The target is a nuclear receptor domain-containing protein from Clupeocephala, or possibly one domain of it.

Target sequence: MSGYIPSYLDRDELCVVCGDKATGYHYRCITCEGCKGFFRRTIQKNLNPTYACKYEGKCVIDKVTRNQCQECRFKKCIAVGMATDSVLFVCSYQL

Starting minibinder: PSLVDRLIEEMKERFGKSKAMEARVLAEEARQAAEKMGMSLEKLRAALLHRREIMAANVKPERREEFRRVFDRFIEASLKELQ

Modelled complex:
């Protein structure tokens, strides 16, 4: 048994945030389980205000580096369109 | 099948299953926004154009304009169904 993926997902599709293997459509984006959980935790526990980049705010976010900077990871989640609500929230929202 | 359905299928064949699924979700949410939230078609168009750019960023650079053209037809077809 190789891998199980949702019917709407191409087999080798990648997370739009970090490039890890995607597991599905989560928070309005194709993401891996890691970025799904990170986004959920950040929103549910209101952690975004606690994040601070220790560098220049341009950290590379990939499968191996995504945990190095929470601020840059969350900014990338927002930049690619991850959201908890309907298209209304995304469509007219100012960040 | 409707024009929206045909355009979603075209997206599937040209850009993959996930792009088609995202378009299907957007069509449903736009209908709900217009019918349940009273969102104007002008605001819906702006929102769908914003989403187009997010999705295009995940398309290979040389195919992004091709994607935008198909997506724009999808936007106009979706909005026409809501008029």
């Amino acid at each position: 048994m190789s891998g199980y993926i949702p019917s709407y997902l191409d087999r080798d599709e990648l997370c739009v945030v970090c490039g890890d293997k995607a597991t599905g459509y989560h928070y309005r984006c194709i993401t891996c389980e890691g970025c799904k959980g990170f986004f959920r935790r950040t929103i549910q526990k209101n952690l975004n205000p606690t994040y601070a980049c220790k560098y220049e705010g341009k950290c590379v976010i990939d499968k191996v580096t995504r945990n190095q900077c929470q601020e840059c990871r969350f900014k990338k989640c927002i930049a690619v369109g991850m959201a908890t609500d309907s298209v209304l929230f995304v469509c007219s929202y100012q960040l | 099948p409707s024009l929206v359905d045909r355009l979603i299928e075209e997206m599937k064949e040209r850009f993959g299953k996930s792009k088609a699924m995202e378009a299907r979700v957007l069509a449903e949410e736009a209908r709900q926004a217009a019918e349940k939230m009273g969102m104007s078609l002008e605001k819906l168009r702006a929102a769908l154009l914003h989403r187009r750019e997010i999705m295009a960023a995940n398309v290979k650079p040389e195919r992004r304009e091709e994607f935008r053209r198909v997506f724009d037809r999808f936007i106009e077809a979706s909005l026409k169904e809501l008029q």

None of these binders has been made or tested, so every structure and outcome here is computed rather than measured.

The first mutant changes the binder's glutamate 22 to tryptophan. Glu22 sits in the second helix and rests against Tyr25, on a strand of the target. Predicted affinity goes down, and a long way down. The model can no longer place the binder with any confidence, so there are no new contacts to inspect. The large, rigid indole may simply need more room than this spot offers. The starting design remains the incumbent.

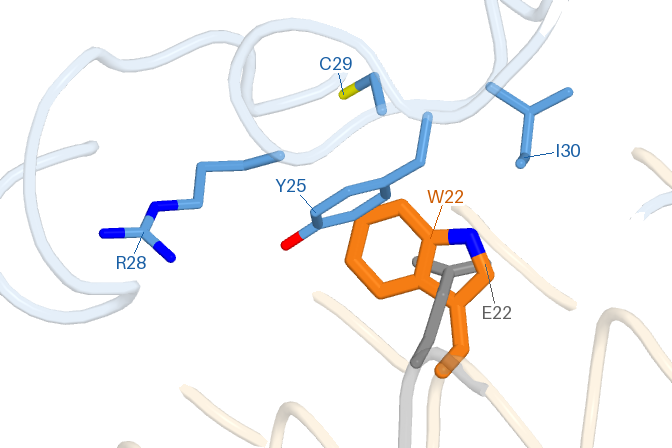
Glutamate 22 to tryptophan beside the target's Tyr25, Arg28, Cys29 and Ile30, with the old side chain in gray, the new one in orange and target residues in blue. Here and below, any dashes link polar atoms that lie close in one sampled model; the text follows the consensus of the predictions, so the two can differ.

The next mutant combines glutamate 22 to tyrosine, alanine 30 to tyrosine and arginine 51 to glutamate. Glu22 lies against the target's Tyr25, Ala30 has no lasting contact, and Arg51, in the third helix, hydrogen bonds to the backbone of the target's Arg28. In this model, the edits leave the binder far worse at binding, again without a dependable pose. Another aromatic ring at 22 could be the trouble, but glutamate at 51 also cannot donate a hydrogen bond as arginine does. The blame can't be divided, and all three edits are dropped.

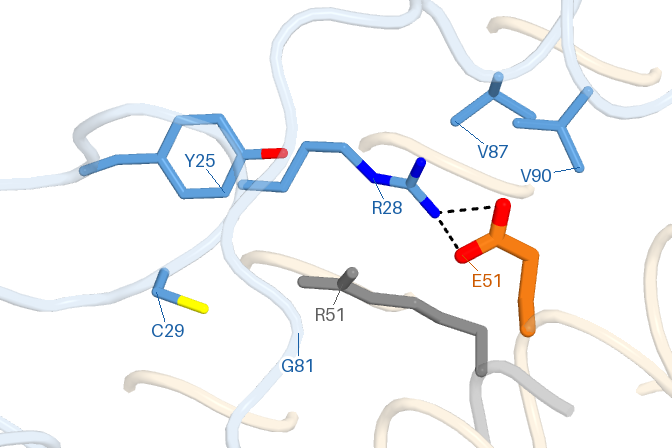
Arginine 51 to glutamate, with the target's Tyr25, Arg28, Cys29 and Gly81 among the residues drawn.

Now come leucine 3 to arginine, glutamate 22 to methionine and alanine 47 to isoleucine. Leu3, in the first helix, makes no regular contact with the target. Glu22 meets the target's Tyr25, and Ala47, in the third helix, meets its Cys91. The predicted binding call is a loss. With the binder's position uncertain, contacts offer no explanation and no single edit can be faulted. The incumbent stays.

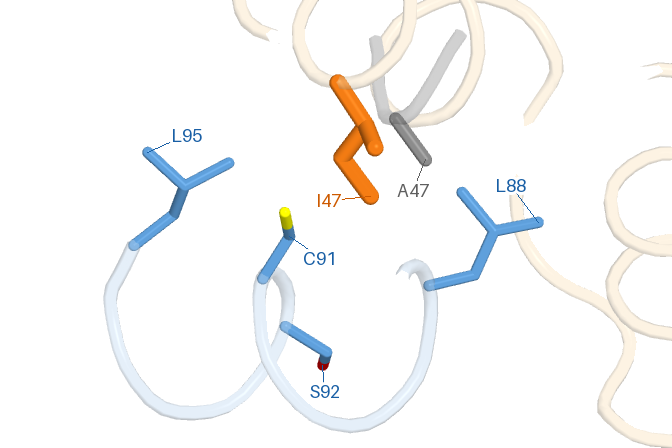
Alanine 47 to isoleucine near the target's Leu88, Cys91, Ser92 and Leu95.

Another mutant brings together valine 25 to asparagine, glutamate 29 to proline and methionine 39 to tyrosine. The binder's Val25 grazes the target's Tyr25, and Met39, in a loop, brushes the target's Leu88 and Ser92. Glu29 forms a salt bridge with the target's Arg28 and leans on its Ser86. Versus the incumbent, this mutant is predicted to bind far worse, and it yields no reliable pose. Proline is a natural suspect, since it removes the charge and lacks the backbone amide hydrogen that a helix relies on, though the other edits may contribute. None is kept.

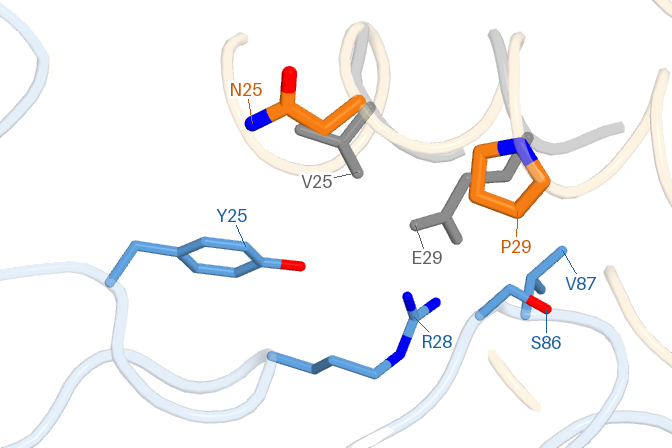
Glutamate 29 to proline and valine 25 to asparagine, laid onto the earlier design's pose beside the target's Tyr25, Arg28, Ser86 and Val87.

Methionine 21 to phenylalanine is a single edit in the second helix, where Met21 nestles against the target's Tyr8 and Tyr25. Here's what it does to the binder: it raises predicted affinity. Phe21 touches the same tyrosines, and a flat, rigid ring probably fits these aromatic neighbors better than a flexible chain does. Nearby, the binder's Lys17 gains contact with the target's Leu9 and gives up its hydrogen bond to the backbone of Ser7. This mutant becomes the incumbent.

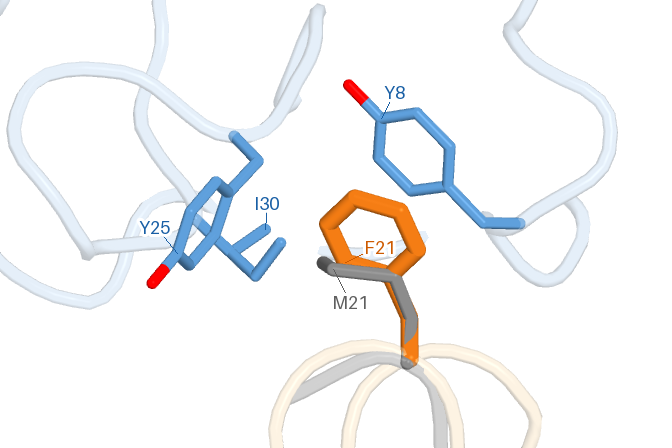
Methionine 21 to phenylalanine with the target's Tyr8, Tyr25 and Ile30.

Next are glutamate 29 to aspartate and methionine 37 to leucine, both in the second helix. In the incumbent's model, Glu29 hydrogen bonds to the target's Ser86 and sits against Ser86 and Leu88, while Met37 lies on the target's Phe89. Should these edits be made, recognition of the target is expected to continue much as before. Asp29 forms a salt bridge with the target's Arg28, and Leu37 holds no steady contact. The shorter acid appears able to serve here, although a gain and a loss could be cancelling. The incumbent is unchanged.

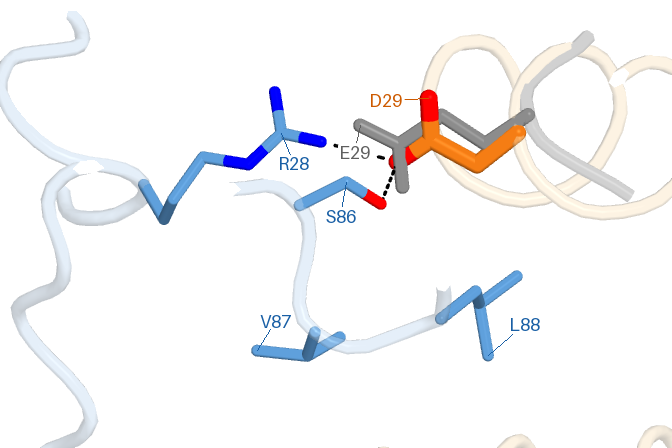
Glutamate 29 to aspartate near the target's Arg28, Ser86, Val87 and Leu88.

Aspartate 72 to asparagine removes a charge from the fourth helix, at a position with no regular target contact. Predicted affinity comes out about flat. Asn72 doesn't engage the target either, which is likely why the swap matters so little. It is not carried forward.

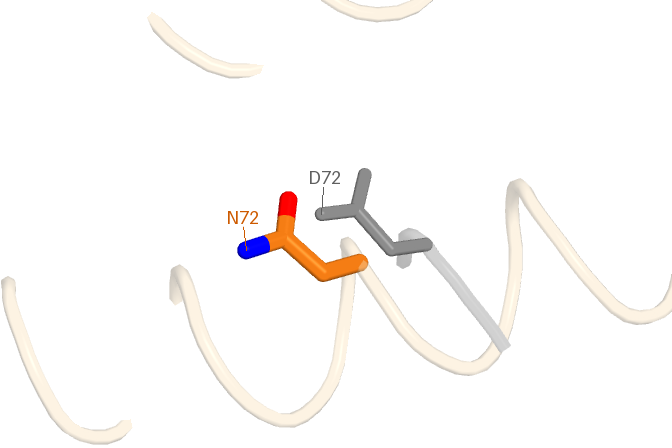
Aspartate 72 to asparagine, with no target residue close enough to draw.

The following mutant has glutamate 22 to isoleucine, methionine 37 to leucine and alanine 47 to leucine. In the incumbent, these positions touch the target's Tyr25, Phe89 and Leu88, respectively. In this model, the trio appears to leave the binder better at binding. Ile22 stays on Tyr25, Leu47 stays on Leu88, and Leu37 only skims Phe89. The binder's Lys17 trades its packing on the target's Leu9 for hydrogen bonds to the backbone of Ser7 and Leu9, and the backbone of its Ser18 now hydrogen bonds to the target's Asp10. A compact hydrophobic residue at 22 may suit the tyrosine ring better than a charge or a long, bulky side chain, but no edit can claim the gain alone. All three enter the new incumbent.

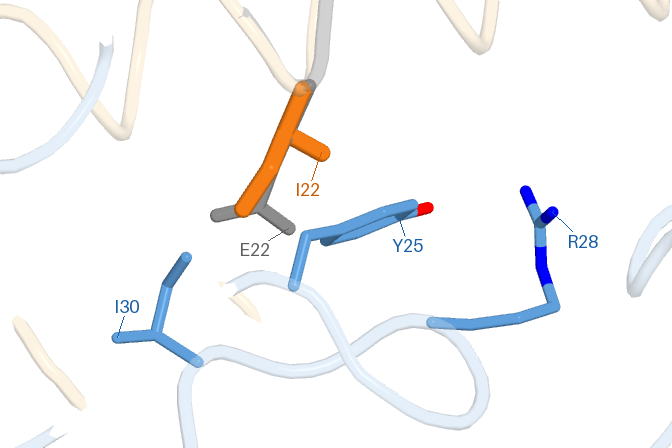
Glutamate 22 to isoleucine beside the target's Tyr25, Arg28 and Ile30.

Alanine 23 to phenylalanine enlarges a second-helix residue that has no consistent contact with the target. The predicted binding call is a gain. Phe23 makes no consistent contact either, but the binder's Leu44 and Leu47 now settle against the target's Phe89. The ring might act indirectly, by adjusting how the binder's helices pack, though the contacts don't establish that. Phe23 joins the incumbent.

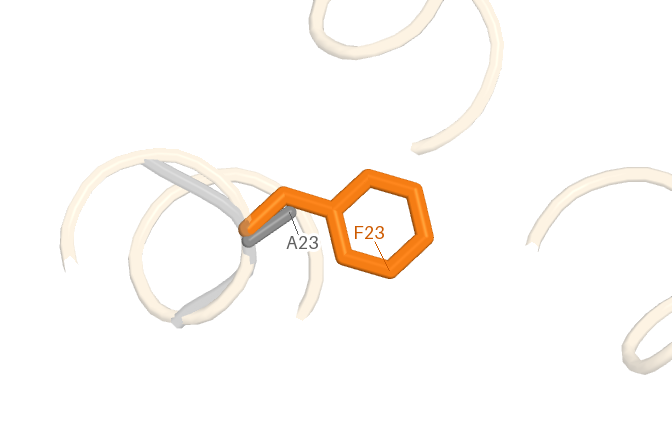
Alanine 23 to phenylalanine, with no target residue within drawing range.

Lysine 43 to arginine keeps the positive charge at a third-helix position that doesn't reliably reach the target. Versus the incumbent, the mutant is predicted to bind about equally well. The pose shifts, Arg43 just reaches the target's Cys91 and Ser92, and the binder's Leu44 and Leu47 come off the target's Phe89. This end of the interface seems able to rearrange at little cost. Lys43 stays.

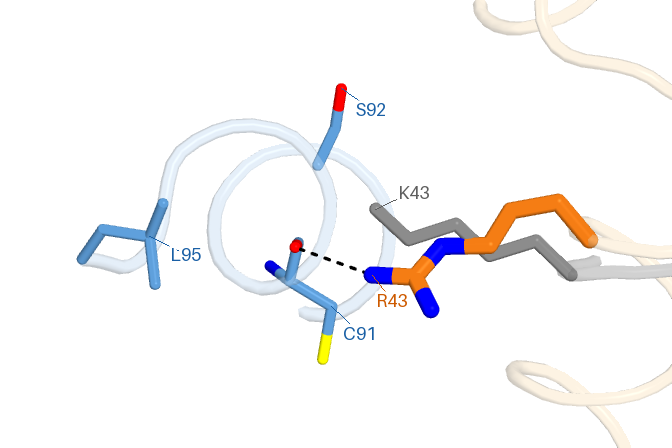
Lysine 43 to arginine near the target's Cys91, Ser92 and Leu95.

Leucine 37 to tryptophan puts a large ring where the incumbent's leucine currently has no steady contact. The effect on this binder is to lower predicted affinity. Trp37 does reach the target's Leu88 and Phe89, but the binder's Leu44 and Leu47 lose their hold on Phe89. Those contacts also disappear with Arg43 at no clear cost, so their loss is an incomplete explanation, and the indole's bulk may be awkward in itself. New contacts need not mean a better fit, and the edit is discarded.

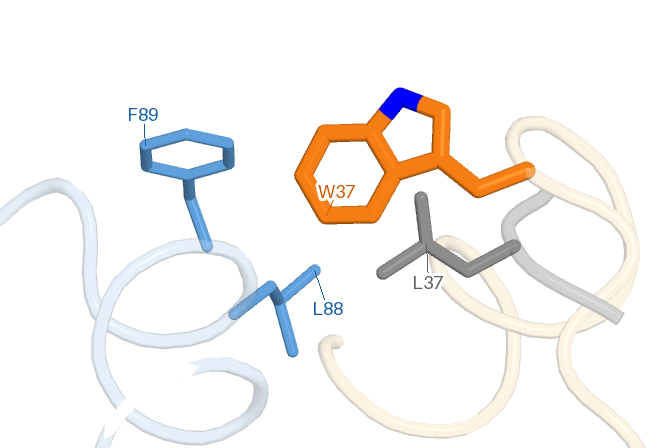
Leucine 37 to tryptophan with the target's Leu88 and Phe89.

Leucine 44 to lysine puts a charge in place of a third-helix side chain that lies on the target's Phe89. With this edit, recognition of the target is expected to carry on essentially unaltered. Lys44 makes no lasting contact, while the binder's His50 picks up the target's Leu95 and its Arg51 presses against the target's Arg28. Either these compensate or Leu44 contributes little to begin with. The incumbent holds.

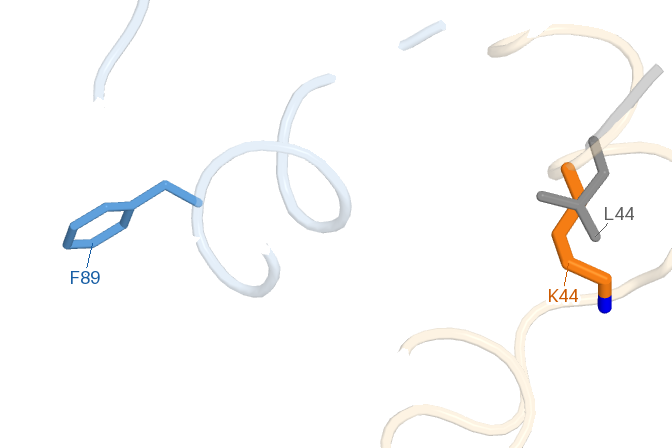
Leucine 44 to lysine beside the target's Phe89.

Glutamate 29 to methionine replaces the acid that, in the incumbent, forms a salt bridge with the target's Arg28. Predicted affinity is sharply down, and the model finds no trustworthy placement for the binder. Methionine is similar in size but uncharged, so the likely cause is the loss of a charge pair at a polar patch of the target. Glu29 is retained.

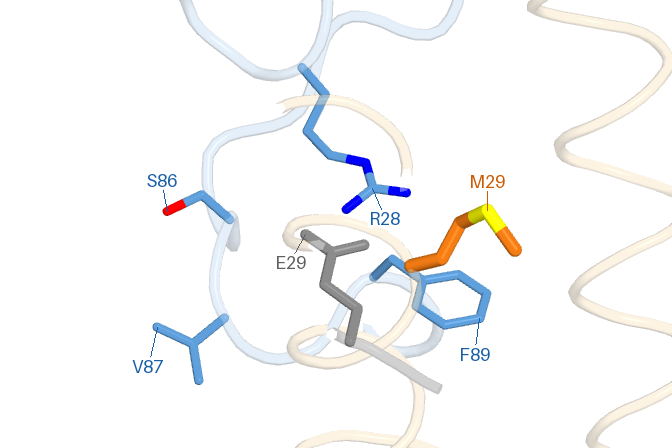
Glutamate 29 to methionine, laid onto the earlier design's pose near the target's Arg28, Ser86, Val87 and Phe89.

Two third-helix edits follow, leucine 47 to alanine and asparagine 58 to glutamine. Leu47 rests on the target's Phe89, and Asn58 only just reaches its Val16. In this model, the pair leaves the binder better at binding. Ala47, the starting residue restored, sits against the target's Leu88, and Gln58 makes fuller contact with Val16. The binder's Leu37 moves onto the target's Phe89 as Leu44 leaves it. Glutamine's extra methylene plausibly supplies useful reach, and alanine may let the helix seat differently, but their effects can't be separated. Both pass into the incumbent.

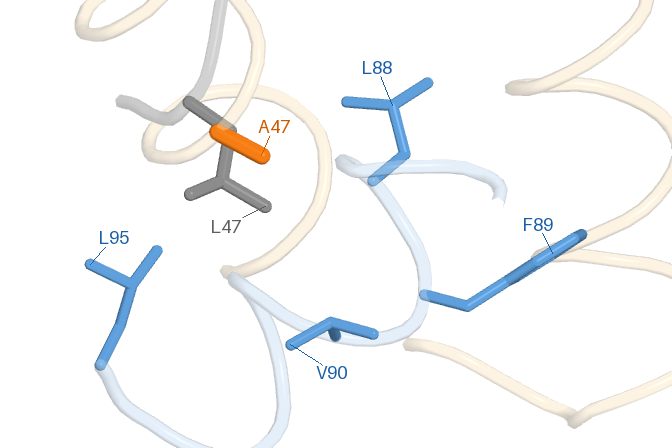
Leucine 47 to alanine near the target's Leu88, Phe89, Val90 and Leu95.

Leucine 37 to lysine tests a charge at a position that now touches the target's Phe89. The predicted binding call is no real change. Lys37 has no steady contact, which suggests that packing from this position is dispensable. A flexible lysine can presumably turn toward solvent more easily than tryptophan can. The incumbent keeps Leu37.

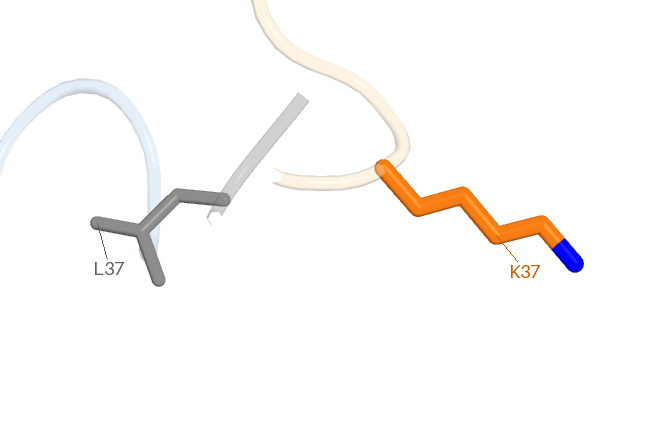
Leucine 37 to lysine, with the old binder laid onto the new pose and no target residue close enough to draw.

Glutamate 29 to lysine reverses the charge that pairs with the target's Arg28. Versus the incumbent, the mutant is predicted to bind about as well. The pose shifts, and Lys29, though close to the like-charged Arg28, forms a salt bridge with the target's Asp85. The binder's Leu26 and Ala47 now touch the target's Leu95, its Met39 touches the target's Tyr93, and its Arg51 is no longer crowded against Arg28's positive charge. This patch apparently offers a partner to either charge, which would explain why aspartate and lysine are tolerated while methionine is not. The edit is not adopted.

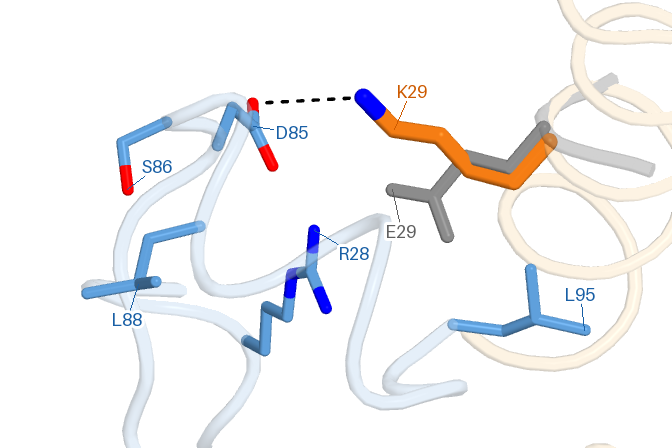
Glutamate 29 to lysine with the target's Arg28, Asp85, Ser86, Leu88 and Leu95.

The best design overall carries Phe21, Ile22, Phe23, Leu37 and Gln58. It is predicted to bind far better than the starting design, and its interface is modelled with confidence.

Final sequence: PSLVDRLIEEMKERFGKSKAFIFRVLAEEARQAAEKLGMSLEKLRAALLHRREIMAAQVKPERREEFRRVFDRFIEASLKELQ

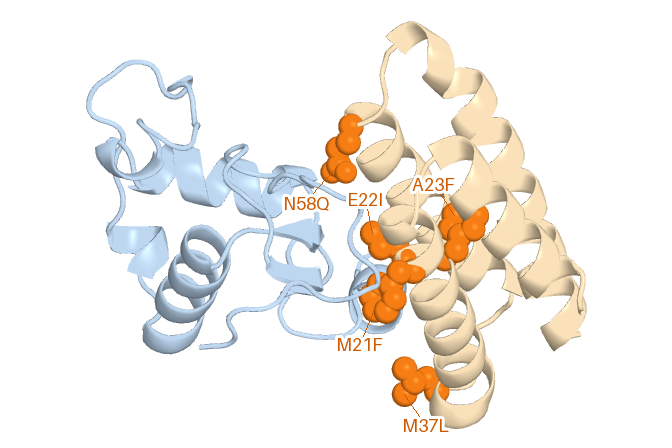
The whole final complex, with the target in pale blue, the binder in pale orange and side chains that differ from the start as orange spheres.

The predictions favor a binder that covers the target's Tyr8 and Tyr25 from its second helix, with an aromatic ring at 21 and compact hydrophobic residues at 22 and 25. Beside them, Lys17 and Ser18 hydrogen bond to the target's loop from Ser7 to Glu13, though neither was varied. Position 29 needs a charge, with glutamate pairing to the target's Arg28, and phenylalanine is favored at 23 despite making no steady contact.

From the third helix, Arg51 hydrogen bonds to the backbone of the target's Arg28, Ile54 covers its Val80 and Gly81, and Gln58 reaches its Val16. The target's Leu88, Phe89 and Ser92 are met by the binder's Gln32, Ala33, Leu37, Met39 and Ala47. This region looks more forgiving, with alanine sufficient at 47 and lysine tolerated at 37 or 44. The predictions argue against tryptophan at 22 or 37 and methionine at 29, and, less certainly because they came with other edits, against tyrosine at 22 and proline at 29.